Recognition of HigB by a helical minibinder

The surface that this binder covers on the bacterial mRNA interferase HigB is mostly helical. Acidic side chains lie along it among an isoleucine, a tyrosine and a leucine, so a partner meets charged and nonpolar groups side by side.

Target sequence: MGETILRIISKKKLRDYYLSNVQAEIPLTERYYKMLDAKAANIFELRQVFNSVDSVYGYTVFNVGGNNYRLITAIHYNTQTCYVRTIWTHAEYDKSINKDKLKRGDL

Starting design, a 75-residue minibinder: SEEEARDLLRFIAKLMRRAVRRGGRSQRLIDLLRFLIRQFMRRMGPKAELIRRAARELRDNRAAGRFFLRIARQQ

Computed backbone of the complex, before any changes:
Amino acid sequence: MGETILRIISKKKLRDYYLSNVQAEIPLTERYYKMLDAKAANIFELRQVFNSVDSVYGYTVFNVGGNNYRLITAIHYNTQTCYVRTIWTHAEYDKSINKDKLKRGDL
Amino acid sequence: SEEEARDLLRFIAKLMRRAVRRGGRSQRLIDLLRFLIRQFMRRMGPKAELIRRAARELRDNRAAGRFFLRIARQQ
């Protein structure tokens, strides 16, 4: 029964995004605190906490604000650390150039 | 940290004002507020100054302040 709490690196990346995308403030801040409270040792446990989370080319991708945003992270379960890589709108996530970035690991 | 607790409190106050404008009819928003107030209380510990700051942040709406304190007392 470990004290498994995700560390998020960092809230600043989230804040920088929603300072320029003010509609994202509430959903990203809600997700941030729910992720800090989550106890998950692997992707299967994480999916039980968050309904819309995918593993894509080694990234962990969350739906945030319904379908409005994709939060792209890299989660290291062994250290319980979540690195925020980028935030995309749904439309940006669907662009082939951005799917290529995911495939190459260019985030 | 104390700064993270203050930021969370400001966000809680923003959401409380939204809940008041919606007349308390969004159960999803009320549930989110309960969750966030619990997170705040866990981070605050026994720091009376943050409780006094919570009161000041909510001073514009007495019903919101009472709701906050009710949840805080349940912890």

From the binder's first helix, Leu8 rests on target Tyr33, Phe11, Leu15 and Arg18 gather around target Ile26, and Lys14 pairs with target Glu25. The second helix runs along target Glu30, Tyr33, Lys34 and Asp37. All structures and outcomes here come from computer prediction, and none has been measured. Each variant is made from, and compared with, the best design so far, called the working design.

Variant 1. F11W/L32R/Q39R ranks far worse than the starting design. The mutations enlarge the ring lying on target Ile26 and Thr29 and replace the second-helix residues that meet target Glu30 and Asp37 with arginines. Although the charges look complementary, the binder cannot be placed reliably, and no single mutation can be blamed.

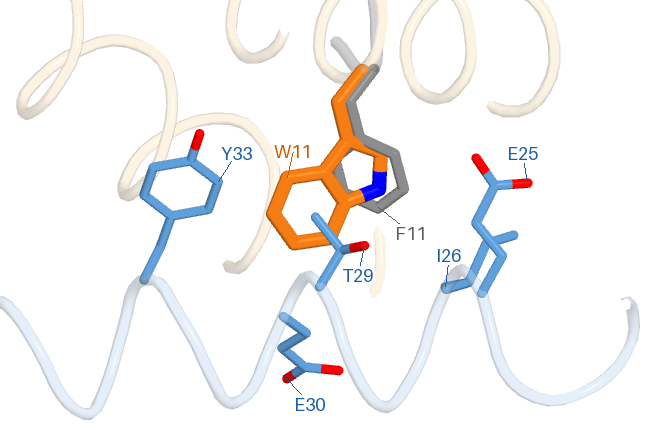
F11W, overlaid on the earlier design's pose near target Ile26, Thr29 and Tyr33, with the old side chain gray, the new one orange and target residues blue. Dashes in these pictures mark polar contacts in a single prediction; the text goes by what most predictions agree on, which may be fewer bonds.

Variant 2. With K14R/Q39F, predicted affinity rises. Binder Arg14 keeps the salt bridge to target Glu25. On the second helix, Gln39 touched only target Asp37, whereas Phe39 also reaches Tyr33 and Leu36. Nearby, binder Arg43 gains a salt bridge to target Asp37 and a hydrogen bond to the backbone of target Leu36. The ring's broader nonpolar contact is a plausible cause, though it is not tested alone. This becomes the working design.

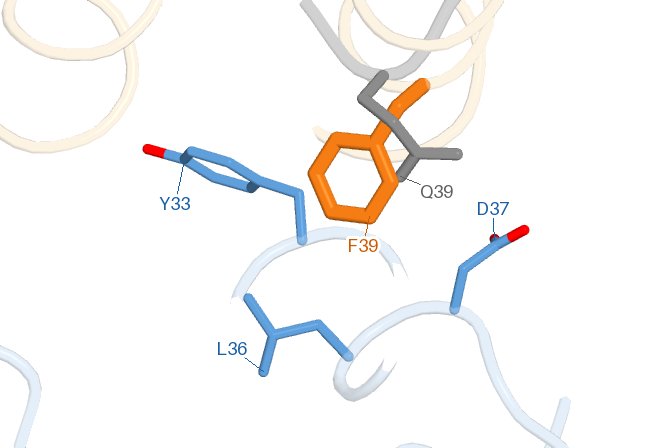
Q39F beside target Tyr33, Leu36 and Asp37.

Variant 3. L36Q/F39I underperforms by a wide margin in silico. Binder Leu36 and Phe39, about a helical turn apart, both lean on target Tyr33 in the working design, and the variant has no dependable modelled position. Making one polar and the other smaller probably removes too much of the cover over that tyrosine.

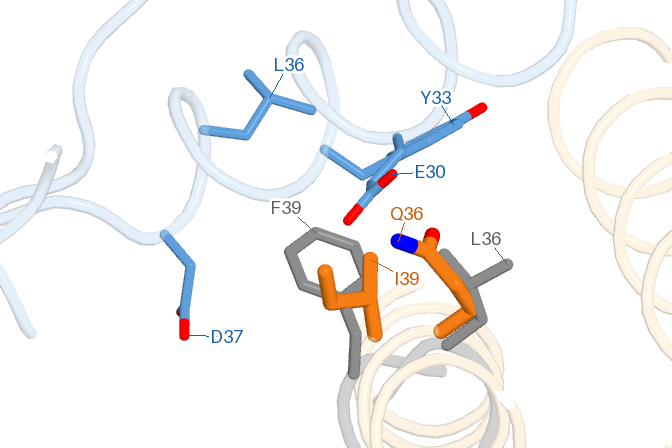
L36Q/F39I with target Glu30, Tyr33, Leu36 and Asp37.

Variant 4. For L8S/R43Y, predicted affinity falls sharply. Binder Ser8 offers target Tyr33 a hydrogen bond in place of leucine's packing. Binder Tyr43 still touches target Ile5 but exchanges the salt bridge to Asp37 for a hydrogen bond. These neutral polar bonds seem poor substitutes, even with binder Phe40 now reaching target Tyr33.

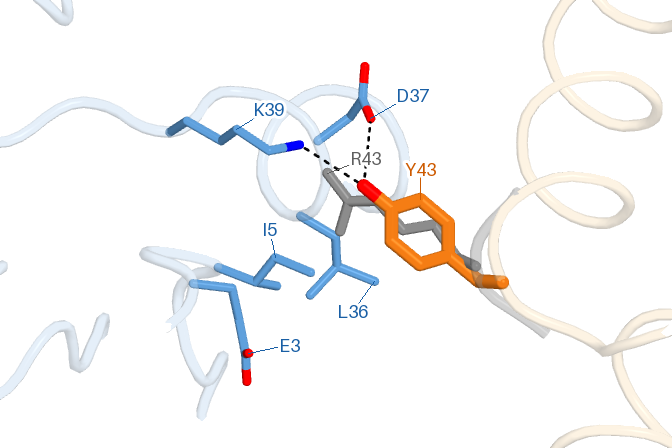
R43Y near target Ile5, Leu36 and Asp37.

Variant 5. R14K/R18E/K47R ranks far better. The restored binder Lys14 lies against target Glu25 as well as pairing with its charge. Binder Arg18 only grazed target Ile26, and neither Glu18 nor third-helix Arg47 makes a lasting contact. Elsewhere, binder Asp7 gains a salt bridge to target Lys11, while Phe11 loses a contact with target Glu25 and Arg43 loses its backbone hydrogen bond. These shifts do not readily explain so large a gain. All three mutations are carried forward.

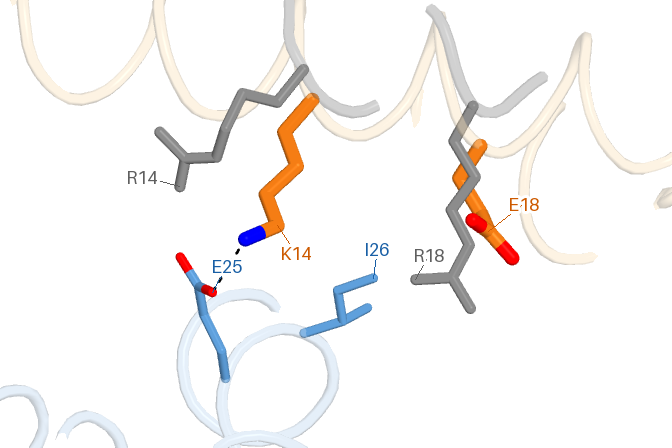
R14K/R18E opposite target Glu25 and Ile26.

Variant 6. D7Q/L32R lowers predicted affinity greatly. On the first helix, Asp7 paired with target Lys11 and Arg15, but neutral Gln7 keeps only a hydrogen bond to the lysine. Binder Arg32 retains leucine's contact with target Glu30, adds a salt bridge to it and reaches Ile26, while binder Arg43 loses its bridge to target Asp37. The new ion pair apparently fails to repay those given up.

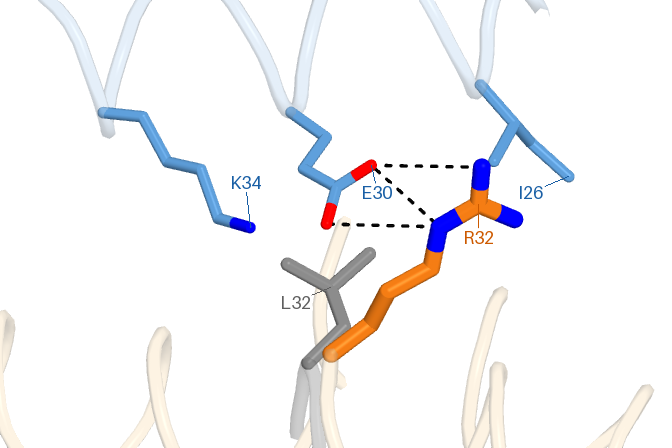
L32R among target Ile26, Glu30 and Lys34.

Variant 7. The combination L8F/R28H/F39M ranks much worse. Binder Phe8 and Met39 touch the same target residues as their predecessors, and on the second helix His28 reduces a salt bridge with target Glu30 to a hydrogen bond. The lost charge may matter, as may fit, since a bulkier or more flexible side chain can reach the same neighbours less snugly.

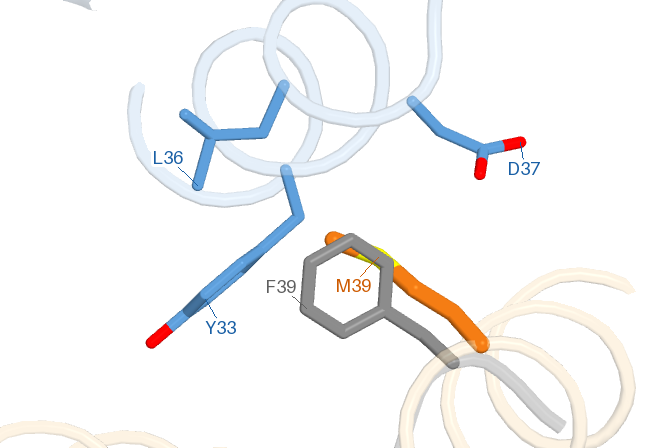
F39M against target Tyr33, Leu36 and Asp37.

Variant 8. With L32K/F35H, predicted affinity falls steeply. In the working design, Leu32 rests on target Glu30 and Phe35 spans target Tyr33, Lys34 and Asp37. No trustworthy arrangement emerges once both are polar. Even charged target residues have hydrocarbon stems, and these may be better served here by nonpolar partners.

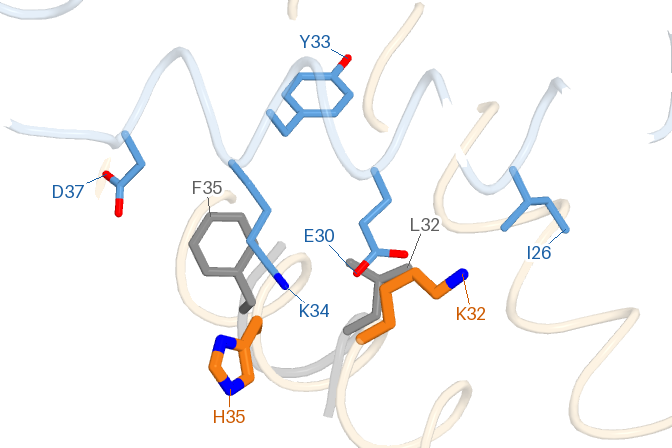
L32K/F35H, superimposed on the earlier design's pose, with target Glu30, Tyr33, Lys34 and Asp37.

Variant 9. D7E/L36R heavily underperforms the working design in silico, and its placement is uncertain. Binder Glu7 keeps the charge that paired with target Lys11 and Arg15, on a longer arm. Binder Arg36 puts a charge where leucine lay against target Tyr33. The second change is chemically the harsher, but their effects cannot be separated.

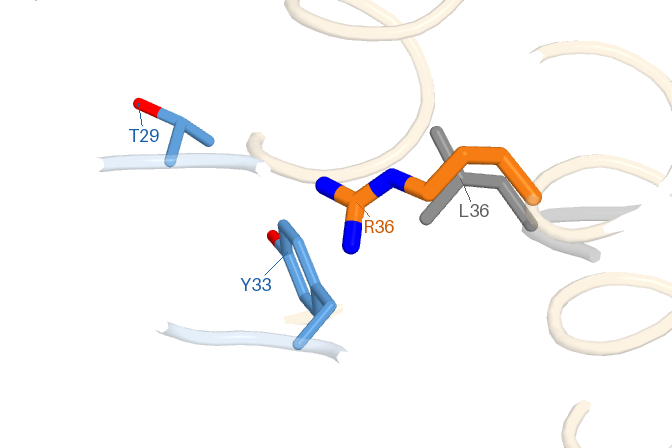
L36R, laid onto the earlier design's pose, near target Thr29 and Tyr33.

Variant 10. D7Y/F35H ranks far below the working design. Binder Tyr7 touches target Lys11 and Tyr33 and hydrogen-bonds to Tyr18, but gives up aspartate's salt bridges. Binder His35 holds only target Lys34, letting go of Tyr33 and Asp37. The new contacts on the first helix seem not to offset the lost charge and the smaller footprint of the second.

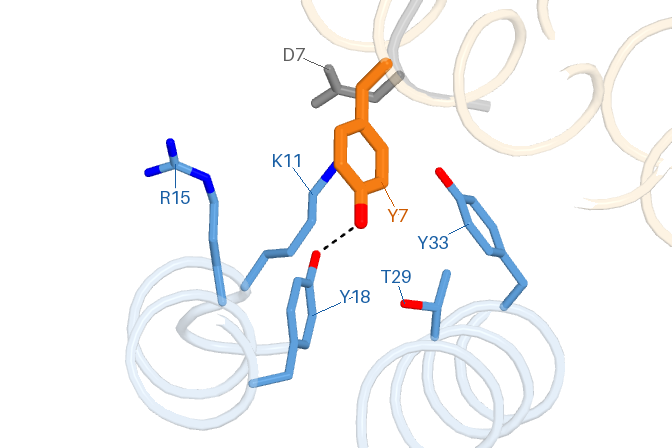
D7Y with target Lys11, Arg15, Tyr18 and Tyr33.

Variant 11. L15V/M16A outperforms the working design in silico. Both mutations shorten first-helix side chains: Val15 withdraws from target Ile26, and position 16 has no stable target contact before or after. Binder Glu18 now touches target Ile26 and Phe11 extends to target Glu30, although Asp7 loses its bridge to target Arg15. Less bulk may let the helix settle differently. Both mutations are kept.

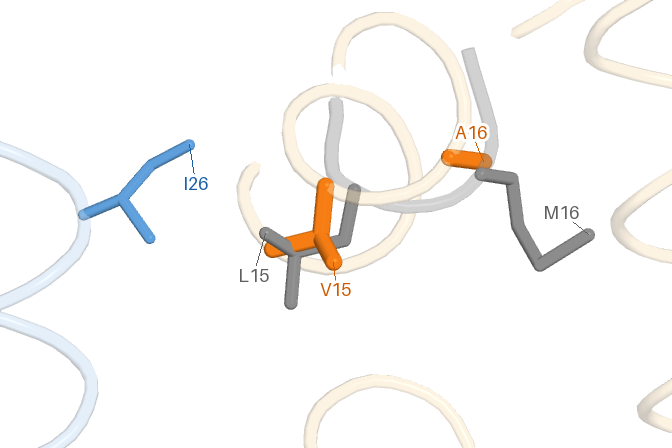
L15V/M16A near target Ile26.

Variant 12. A5K/L58F/R62P leaves predicted affinity essentially unchanged. The positions lie in the binder's first, third and fourth helices, and none engages the target with either side chain. That may be why even proline, which usually disrupts helices, has little effect. The mutations are not retained.

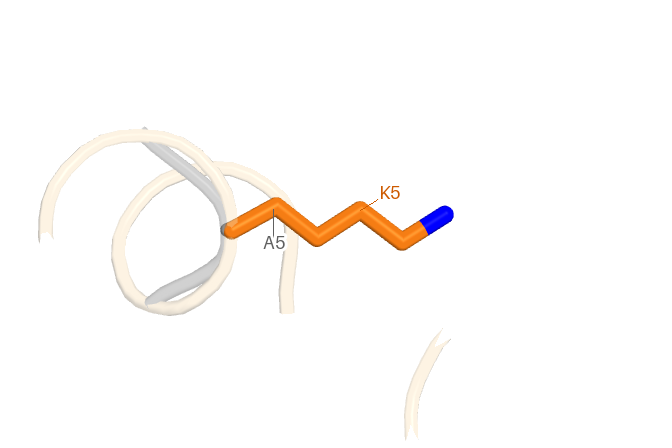
A5K, with no target residue close enough to be drawn.

Variant 13. F35I/R42D brings a large fall in predicted affinity. Binder Ile35 merely brushes target Lys34, where phenylalanine also covered Tyr33 and Asp37. Binder Asp42 loses arginine's salt bridge to target Asp37 and may repel that acid. Both mutations thus remove second-helix contacts, and binder Phe11 also parts from target Glu30.

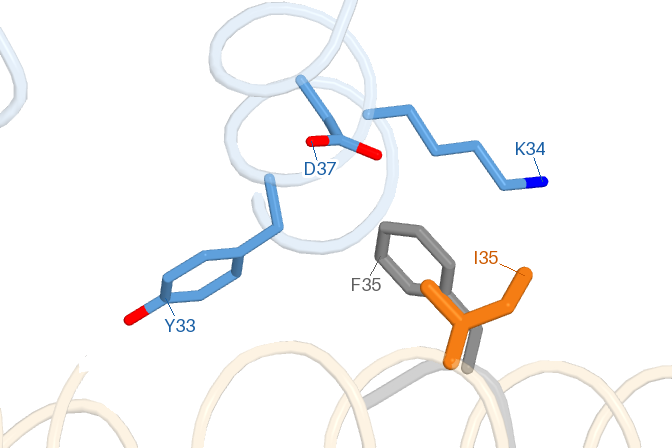
F35I facing target Tyr33, Lys34 and Asp37.

Variant 14. L8I/F11W/F39V ranks far worse, and the binder shifts on the target. Its Ile8 still meets target Tyr33, but Trp11 lies on target Glu25 and Thr29, abandoning phenylalanine's contacts with Ile26, Glu30 and Tyr33. Binder Val39 no longer engages the surface, and Lys14 stops packing against target Glu25. A reasonable reading is that tryptophan is too large for one site and valine too short for the other.

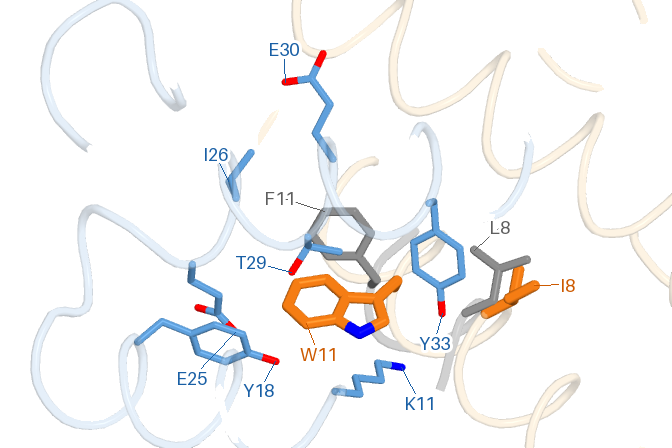
L8I/F11W with target Glu25, Ile26, Thr29, Glu30 and Tyr33.

Variant 15. F11N/F39Y strongly underperforms in silico. Binder Asn11 stays on target Thr29 and Tyr33 and hydrogen-bonds to the tyrosine, but misses Ile26 and Glu30. Binder Tyr39 preserves the contacts of Phe39. Lost nonpolar coverage at position 11 is the more visible explanation, though the added hydroxyl at 39 could also carry a cost.

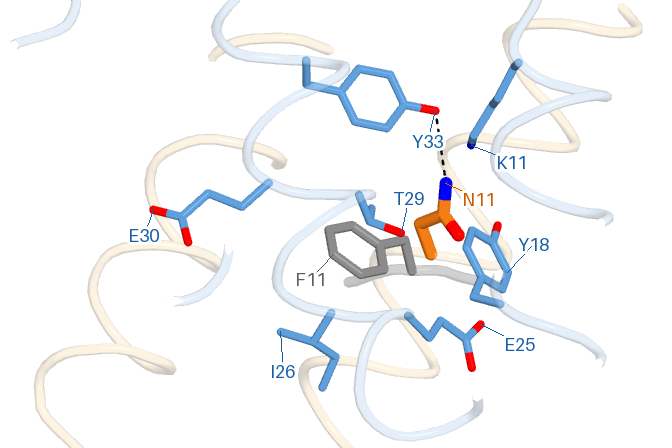
F11N among target Ile26, Thr29, Glu30 and Tyr33.

Variant 16. K14V/F40D ranks about level with the working design. Binder Val14 gives up the salt bridge to target Glu25 but nestles against that residue and Ile26. Position 40, on the second helix, has no persistent target contact either way, and binder Leu8 gains a backbone hydrogen bond to target Tyr33. The lysine's charge appears dispensable, or its loss is compensated. The working design stays as it is.

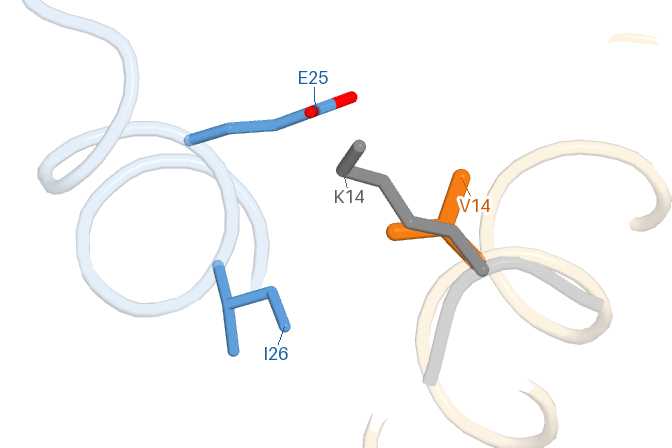
K14V beside target Glu25 and Ile26.

The best design overall is variant 11, which differs from the start by L15V/M16A/R18E/Q39F/K47R. It ranks far better than the starting design, and its interface is predicted with confidence.

Final sequence: SEEEARDLLRFIAKVAREAVRRGGRSQRLIDLLRFLIRFFMRRMGPRAELIRRAARELRDNRAAGRFFLRIARQQ

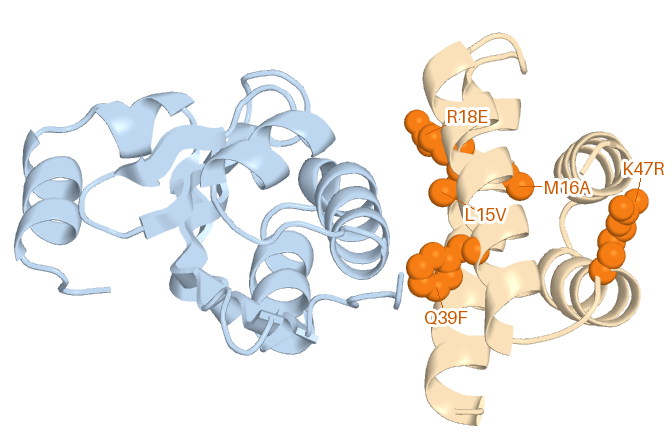
The final complex, with the target pale blue, the binder pale orange and side chains that differ from the start shown as orange spheres.

Against HigB, the predictions favor a nonpolar core centred on target Tyr33, though every preference is inferred from mutations made in combination. The binder builds this core from leucines at 8 and 36 and phenylalanines at 11, 35 and 39, with Leu32 alongside on target Glu30. Around it they favor complementary charges: binder Asp7 for target Lys11, Arg28 for target Glu30, and Arg42 and Arg43 for target Asp37. Smaller side chains suit binder positions 15 and 16, glutamate is accommodated at 18, and position 14 and several sites outside the interface tolerate change. The predictions disfavor polar or charged residues in the core, tryptophan at 11, small branched side chains at 35 or 39, and loss of the charges at 7, 28, 42 or 43, even where a new hydrogen bond forms in exchange.